# Nanobody variants at a glutaredoxin interface

The target was glutaredoxin from Pseudomonadota.

Target sequence: MPTITMYSTRSCPFCVQAENLLARKGLAVNKILVDQNPDEFATMIARSARRSVPQIFIGEQHVGGFTDLLALDQSGQLPQWLAQG

Starting nanobody sequence: QWQLVESGGGLVQAGGSLRLSCTASGFTLSRNVAGWYRQTAGNEREWVAFISRSGRLIYADSVKGRFTISRDNAKNTVYLQMNSLKPEDTAVYYCATIDLLQGYKLSWGQGTPVTVSS

Here is the predicted structure of the unmutated complex.
Amino acid sequence: MPTITMYSTRSCPFCVQAENLLARKGLAVNKILVDQNPDEFATMIARSARRSVPQIFIGEQHVGGFTDLLALDQSGQLPQWLAQG
Amino acid sequence: QWQLVESGGGLVQAGGSLRLSCTASGFTLSRNVAGWYRQTAGNEREWVAFISRSGRLIYADSVKGRFTISRDNAKNTVYLQMNSLKPEDTAVYYCATIDLLQGYKLSWGQGTPVTVSS
């Protein structure tokens, strides 16, 4: 199983929804809190070109935010992304 | 005056190596997240490799194992060692920084072209 990384904050409803989606599929998340770690927030921006949370990675592949994860799941493509890790 | 100046680009055969350099003037590079993006013709810039303020190294999948980023704080310079180059690595390579004290401002150099011939 590849490592799933999510950049998050403590008060982030979409981050909670993303984590819950992944948990329903039996997938654990390595959550990185950016609201108390500015170096990690800058790293998120460098990797994703985005300033908003969540930002989700499967291995080193950038999924995007919650709506991107949901679309990936609903299209049936999530297993393919997991198999590449 | 604050600048990022890239160098080390050029023409190289597939399988070869190049080392890109990016020197900062007017600010201290190690206070920023710093690294490299690249842009192929007709495409958006894509990230390549970054080094955090604490020295954590991050690579895009397409270059992992072939490229190495490093930083020399005494020279205020970040390097990209590019090995096992492929024609697909042909791009303009941009040095970039993210300044945490300036609202995570992303700043770019002018770019250094790299051409990998088959």

All structures, and all verdicts on whether binding rose, fell or held, were computed rather than measured.

## The binder's CDR2 and CDR3 loops

The first mutant carried S52->N in the binder's CDR2 and Y104->M in its CDR3 (numbered sequentially, not by an antibody scheme). Of this mutant and the starting design, the better predicted binder was the starting design. Neither could be placed reliably on the target, so contacts offered no explanation. The start remained the template, meaning the best design so far, from which the next mutant was made.

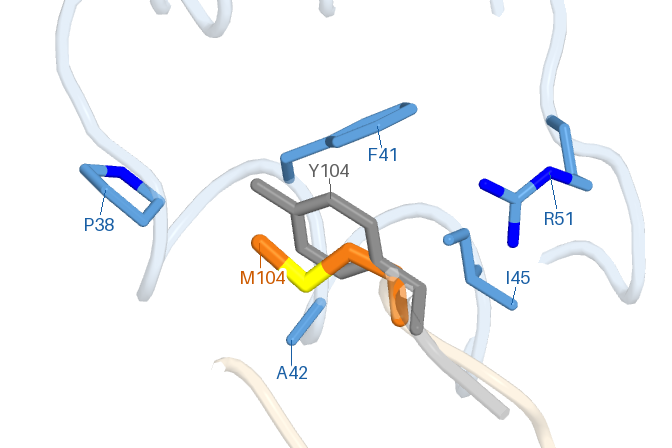
Y104->M near target P38, F41, A42, I45 and R51, with the old side chain in gray, the new one in orange and target residues in blue. These views use one predicted model apiece and draw its polar contacts as dashes; the text follows the consensus of the predictions, so the two can differ.

The next change was I58->V in CDR2 with Y104->P, and its predicted effect was a looser hold on the target. Again, neither mutant nor template had a dependable binding position, so the loss could not be traced to a contact. Both replacements were dropped.

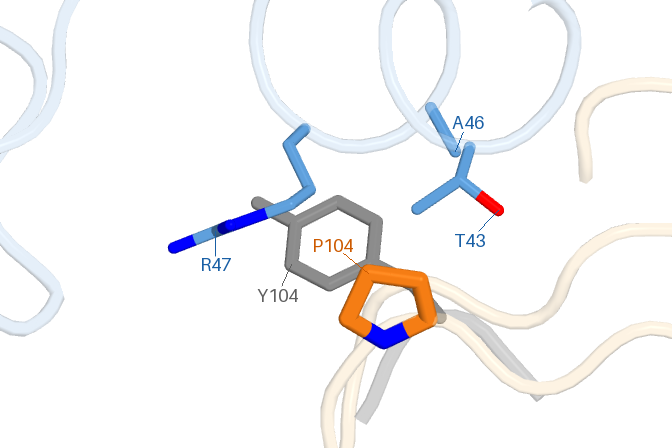
Y104->P near target T43, A46 and R47, with the old binder laid onto the new pose.

With Q102->R and Y104->G, both in CDR3, predicted binding improved greatly. The binder now took up a defined position, in which the backbone of its R102 hydrogen-bonded to target R51 and its G104 lay lightly against target F41, I45 and R51. Glycine has no side chain and permits unusual backbone angles, which may have let the loop settle against the target, although the two replacements were not tested apart. This mutant became the template.

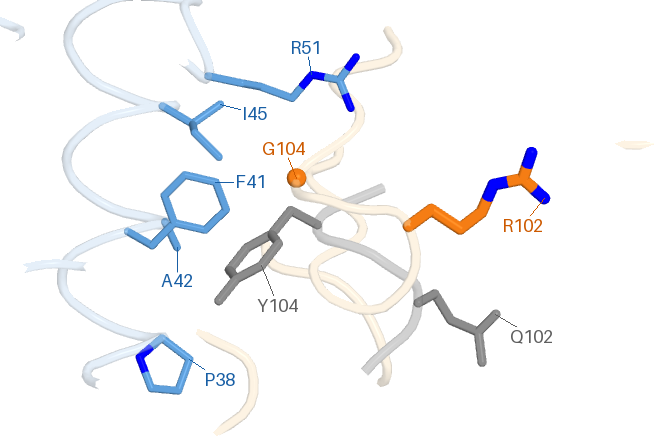
Y104->G and Q102->R with target P38, F41, A42, I45 and R51.

## The target's helical face and R51

Next came F50->V and L100->D, which made predicted binding far worse. In the template, binder F50 rested on target A46, and binder L100 sat against target P38, F41 and A42. The mutant had no reliable placement. Both contacts had been nonpolar, so a shorter valine may have left a gap, while aspartate would have brought a charge to a surface that offered little in exchange for its lost water. The template was kept.

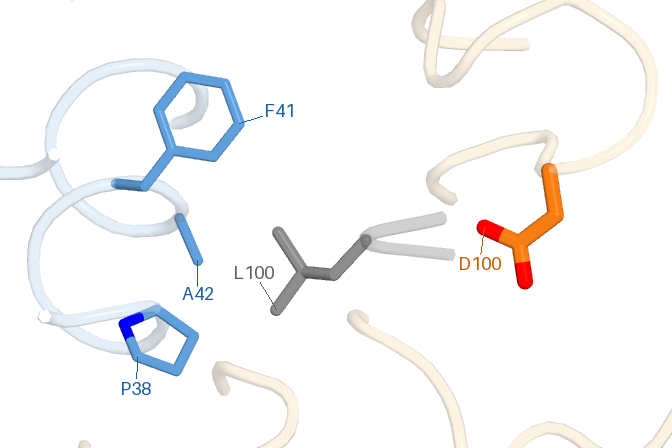
L100->D with target P38, F41 and A42, the mutant laid onto the template's pose.

Following S52->N and G104->D, computed affinity fell far below the template's. Binder S52 had only grazed target D39, as binder G104 had grazed target F41, I45 and R51, yet the mutant could not be positioned with any certainty. A light contact need not mean spare room: aspartate may have crowded the loop or restricted its shape. The asparagine could also have contributed, and neither was retained.

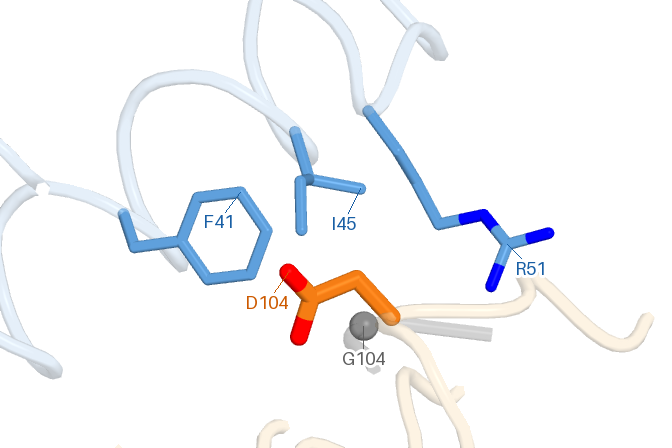
G104->D with target F41, I45 and R51, the mutant laid onto the template's pose.

In the mutant with F50->V and G103->M, the modelled interaction was greatly weakened. The template had used the ring of F50 against target A46 and the backbone of G103 to hydrogen-bond with target R51, whereas the mutant found no clear binding position. A backbone bond depends on the shape of its loop, which methionine may have altered, and losing the ring was another plausible cost. The template stood.

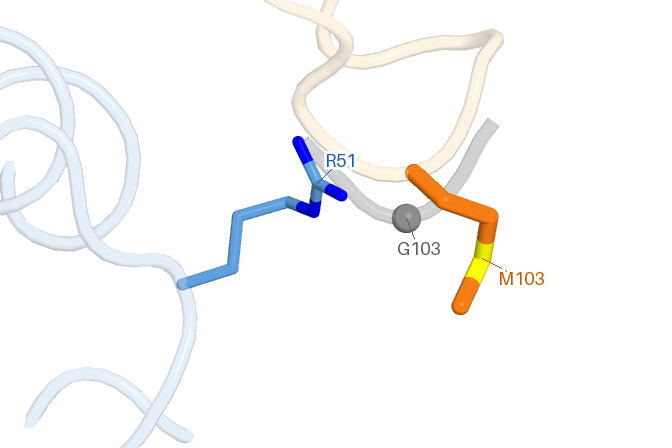
G103->M beside target R51.

Between the template and a mutant with V33->L in CDR1 and K105->Y in CDR3, the better predicted binder was the template, by a wide margin. Its V33 lay against target A42 and its K105 just reached target R51, while the mutant's placement was uncertain. The longer leucine may not have fitted where valine met the helix, but its effect could not be separated from the tyrosine's.

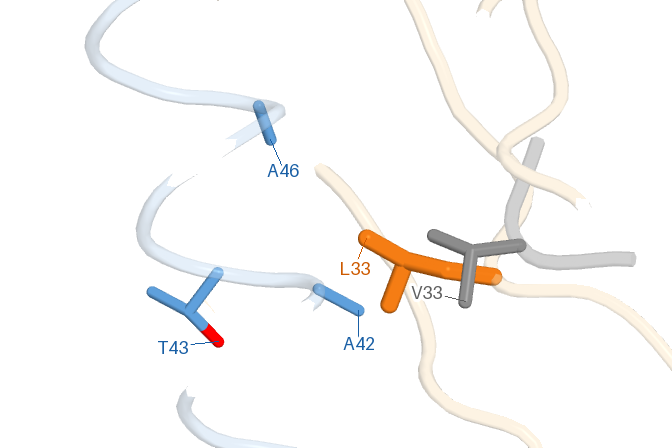
V33->L with target A42, T43 and A46.

## Target D39 and the neighbouring nonpolar patch

The change to S52->T and R56->K, both in CDR2, gave a tighter predicted hold. Binder S52 had only brushed target D39, and binder R56 had brushed target D39 and T43. Now T52 pressed against D39 and hydrogen-bonded to it, while K56 lay along D39 and formed a salt bridge with target E40. The binder's unchanged S54 also gained a hydrogen bond to D39. Hydroxyl groups and a well-placed positive charge appeared to suit this acidic end of the helix, and the mutant became the template.

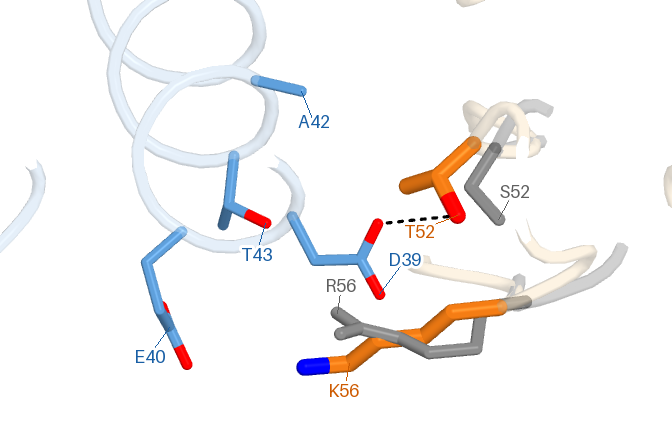
R56->K and S52->T with target D39, E40, A42 and T43.

As for S54->E with I98->L, predicted binding suffered heavily. Binder S54 had hydrogen-bonded to target D39, and binder I98 had rested on target I45 and A46, but the mutant had no trustworthy placement. Glutamate would have put a negative charge near an acidic residue, and leucine, though the same size as isoleucine, branches differently. Either could have spoiled the fit, and both were discarded.

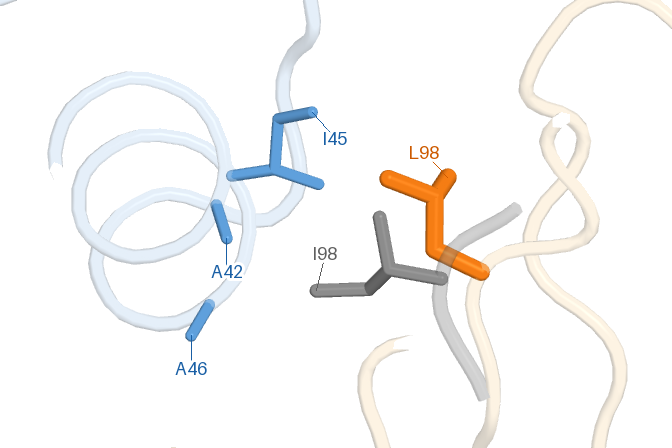
I98->L with target A42, I45 and A46, the mutant laid onto the template's pose.

Then came L100->K and G103->L, which sharply worsened predicted binding. The template's L100 covered target P38, F41 and A42, and its G103 backbone bonded to target R51. No dependable complex emerged for the mutant. Lysine's charge probably suited the nonpolar patch poorly, and leucine may have distorted the loop at a place that needed glycine. The template was unchanged.

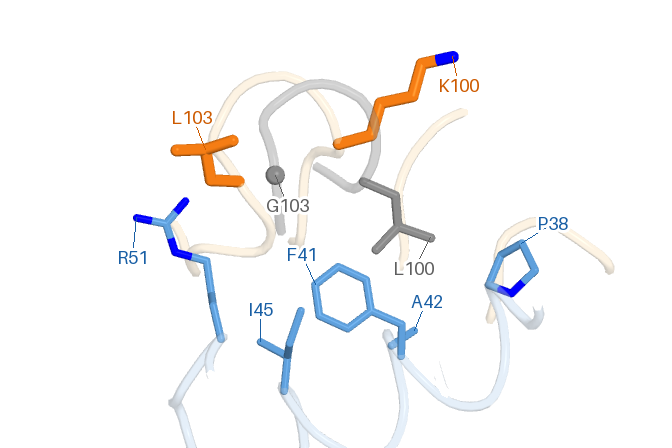
L100->K and G103->L with target P38, F41, A42, I45 and R51, the mutant laid onto the template's pose.

After L100->M and K105->W, computed affinity stayed about level with the template's. Binder M100 kept leucine's contacts with target F41 and A42, though not with P38, and binder W105 leaned on target R51, which lysine had scarcely reached. Methionine, long and nonpolar, seemed a workable stand-in for leucine, although a loss at one position could have masked a gain at the other. Neither replacement was carried forward.

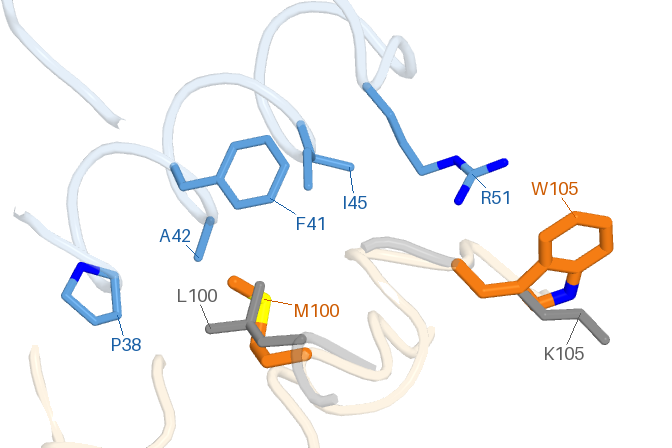
L100->M and K105->W with target P38, F41, A42, I45 and R51.

In the S54->N and L100->D mutant, the predicted interaction was much weaker. The template had bonded to target D39 through S54 and covered target P38, F41 and A42 with L100, while the mutant lacked a settled position and was set aside. Every mutant with a charge at binder position 100 had behaved this way, which suggested a need for a nonpolar side chain, though each had carried another replacement too.

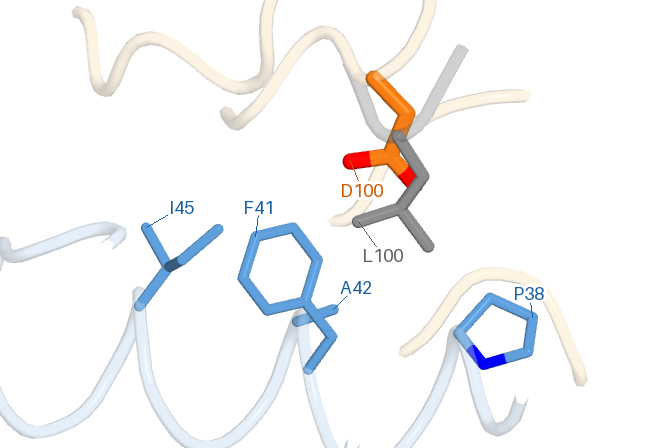
L100->D with target P38, F41, A42 and I45.

Of the template and the mutant with V33->W and R102->H, the template was predicted to bind far better. Binder W33 reached target A46 as well as valine's partner A42, but binder H102 made no lasting contact, forfeiting the backbone bond to target R51.

Elsewhere, binder Y37 lost its hydrogen bond to the backbone of target I45, and binder W47 and K56 lost their packing against target A46 and D39, respectively. A new backbone bond from binder D61 to target E60, and a contact between binder I98 and target A42, evidently did not compensate. Such scattered changes suggested that the binder had shifted, perhaps around the bulky tryptophan.

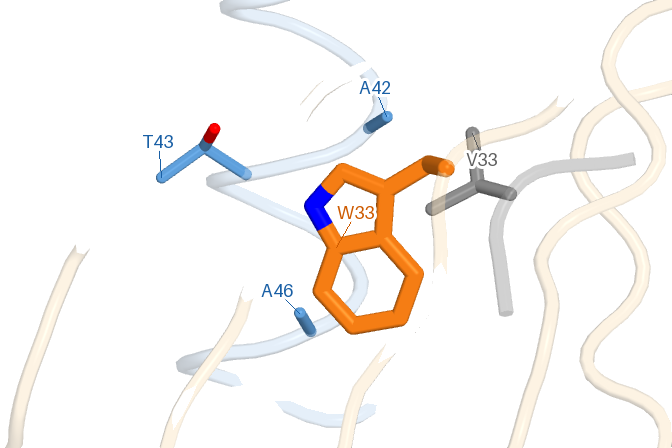
V33->W with target A42, T43 and A46.

The change to S54->K and K56->Y left the modelled hold much looser. Binder K54 and Y56 only skimmed target D39. Gone were the serine's hydrogen bond to D39, the old lysine's packing there and its salt bridge with target E40, and even the bond from the binder's untouched T52 to D39. These CDR2 contacts appeared to depend on one another, and the template was kept.

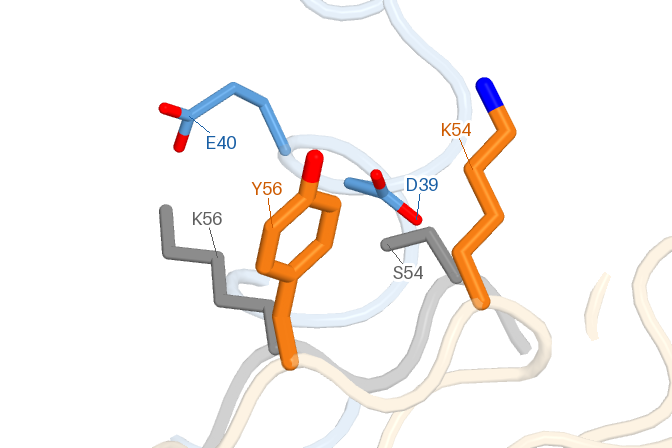
K56->Y and S54->K with target D39 and E40.

## Around target T43 and R51

With T52->H and R102->Q, predicted binding improved. Where threonine had engaged only target D39, binder H52 spread across target D39, A42 and T43 and hydrogen-bonded to T43. Binder Q102, the starting residue again, kept the backbone bond to target R51, so that bond did not require arginine. Binder S54 lost its bond to D39, and binder K56 lost both its packing on D39 and its salt bridge with target E40. The histidine ring's broader fit may have outweighed these losses, and removing a positive charge near R51 may also have helped. This mutant became the template.

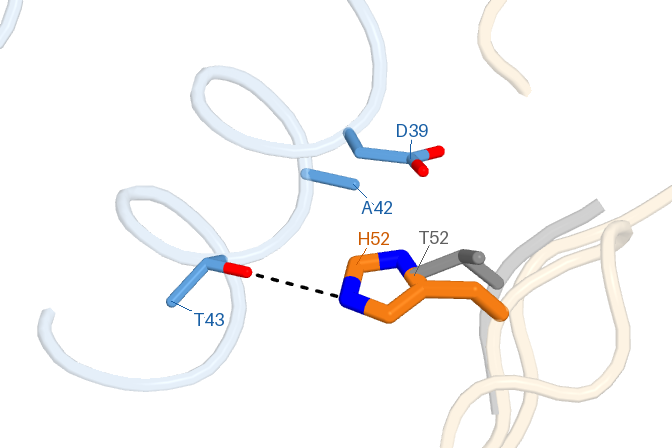
T52->H with target D39, A42 and T43.

Next were H52->Y and L100->V, which worsened predicted binding greatly. Binder Y52 still lay on target D39 and T43 and hydrogen-bonded to both the side chain and backbone of T43, but it left A42. Binder V100 only grazed target A42, where leucine had covered P38, F41 and A42. Binder V33 and I58 also came away from target A42 and T43, respectively, and binder Q102 lost its bond to target R51. Valine was probably too short and tyrosine possibly too long, so extra hydrogen bonding did not rescue the fit. Neither was retained.

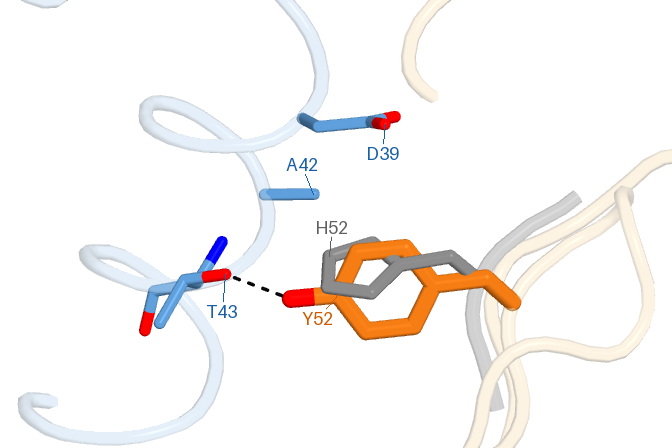
H52->Y with target D39, A42 and T43.

Following F50->Y and K105->T, computed affinity dropped steeply relative to the template. Binder F50 had rested on target A46 and binder K105 had lightly met target R51, but the mutant could not be placed reliably. Tyrosine adds only a hydroxyl to phenylalanine, yet a snug nonpolar contact may have offered it neither room nor a partner. The threonine could have shared the blame, and the template stood.

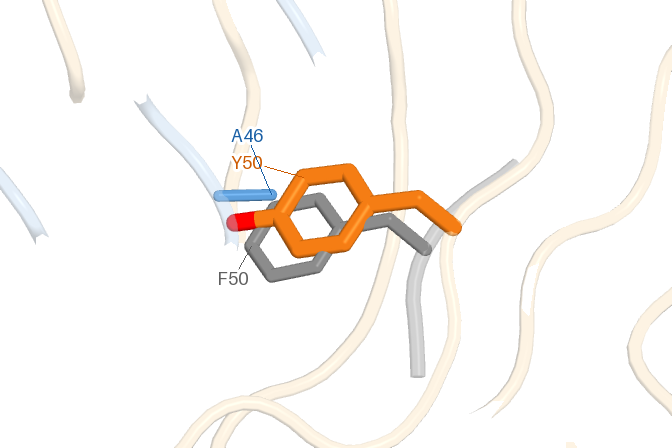
F50->Y beside target A46.

In the mutant with S54->K and K105->W, the predicted interaction was weakened. Binder K54 had no persistent contact, whereas serine had just touched target D39. Binder W105 again lay against target R51 more fully than lysine had, but the backbone bond from binder Q102 to R51 disappeared. The added packing seemed a poor trade for that bond, and the mutant was dropped.

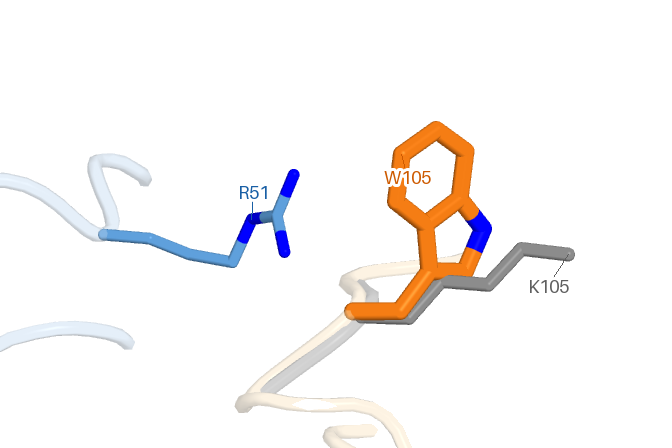
K105->W beside target R51.

Between the template and the mutant with H52->Y and G104->Y, the far better predicted binder was the template. Binder Y52 kept the contact with target D39 and a hydrogen bond to T43, but lacked histidine's packing against A42 and T43. Binder Y104 settled on target P38, F41 and I45, a much fuller contact than glycine's. Meanwhile, binder L100 lost target F41 and A42, and binder Q102 lost its bond to target R51. The tyrosine at 104 appeared to compete with L100 for the same patch.

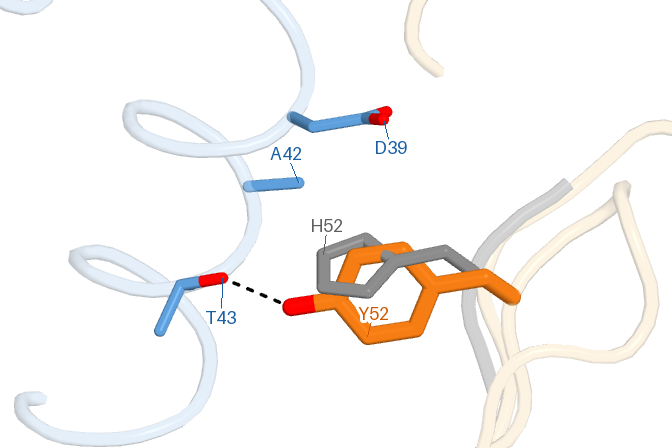
H52->Y with target D39, A42 and T43.

## The whole interface

The best design overall was the mutant made with T52->H and R102->Q. It differed from the start by S52->H, R56->K and Y104->G and was predicted to bind far better, although its interface was modelled with only moderate confidence.

Final sequence: QWQLVESGGGLVQAGGSLRLSCTASGFTLSRNVAGWYRQTAGNEREWVAFIHRSGKLIYADSVKGRFTISRDNAKNTVYLQMNSLKPEDTAVYYCATIDLLQGGKLSWGQGTPVTVSS

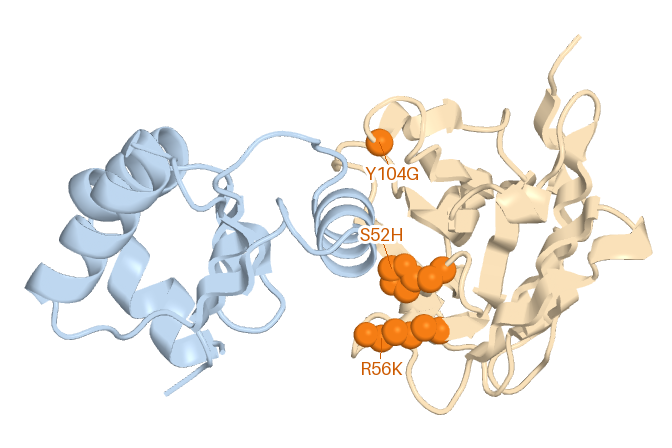
The final complex, with the target in pale blue, the binder in pale orange and the side chains that differ from the start as orange spheres.

The predictions favored a close nonpolar fit along the target's helix. Binder L100 covered target P38, F41 and A42, binder V33 met A42, binder I98 met I45 and A46, and binder F50 met A46. Position 100 appeared to need a nonpolar side chain with the reach of leucine or methionine. Binder I58 and L106 extended the contact to target T43 and A49, respectively.

Framework residues also took part, though none was varied. Binder Y37 hydrogen-bonded to the backbone of target I45 and A46 and lay against A46 and A49, and binder W47 rested on target A46 and R47. Binder D61 sat against target E60, a possibly unfavorable pairing of like charges.

For the polar contacts, the predictions favored histidine at binder position 52, spanning target D39, A42 and T43, and a CDR3 whose backbone at 102 and 103 could bond to target R51, with glycine at 103 and 104. Because replacements came in pairs, the cautions remained inferences. The predictions disfavored a charged or short side chain at binder position 100, any side chain at 103 or 104, extra bulk at 33, tyrosine at 52, and departures from F50 or S54. They also disfavored large aromatic residues that gained contacts of their own while the surrounding ones were lost.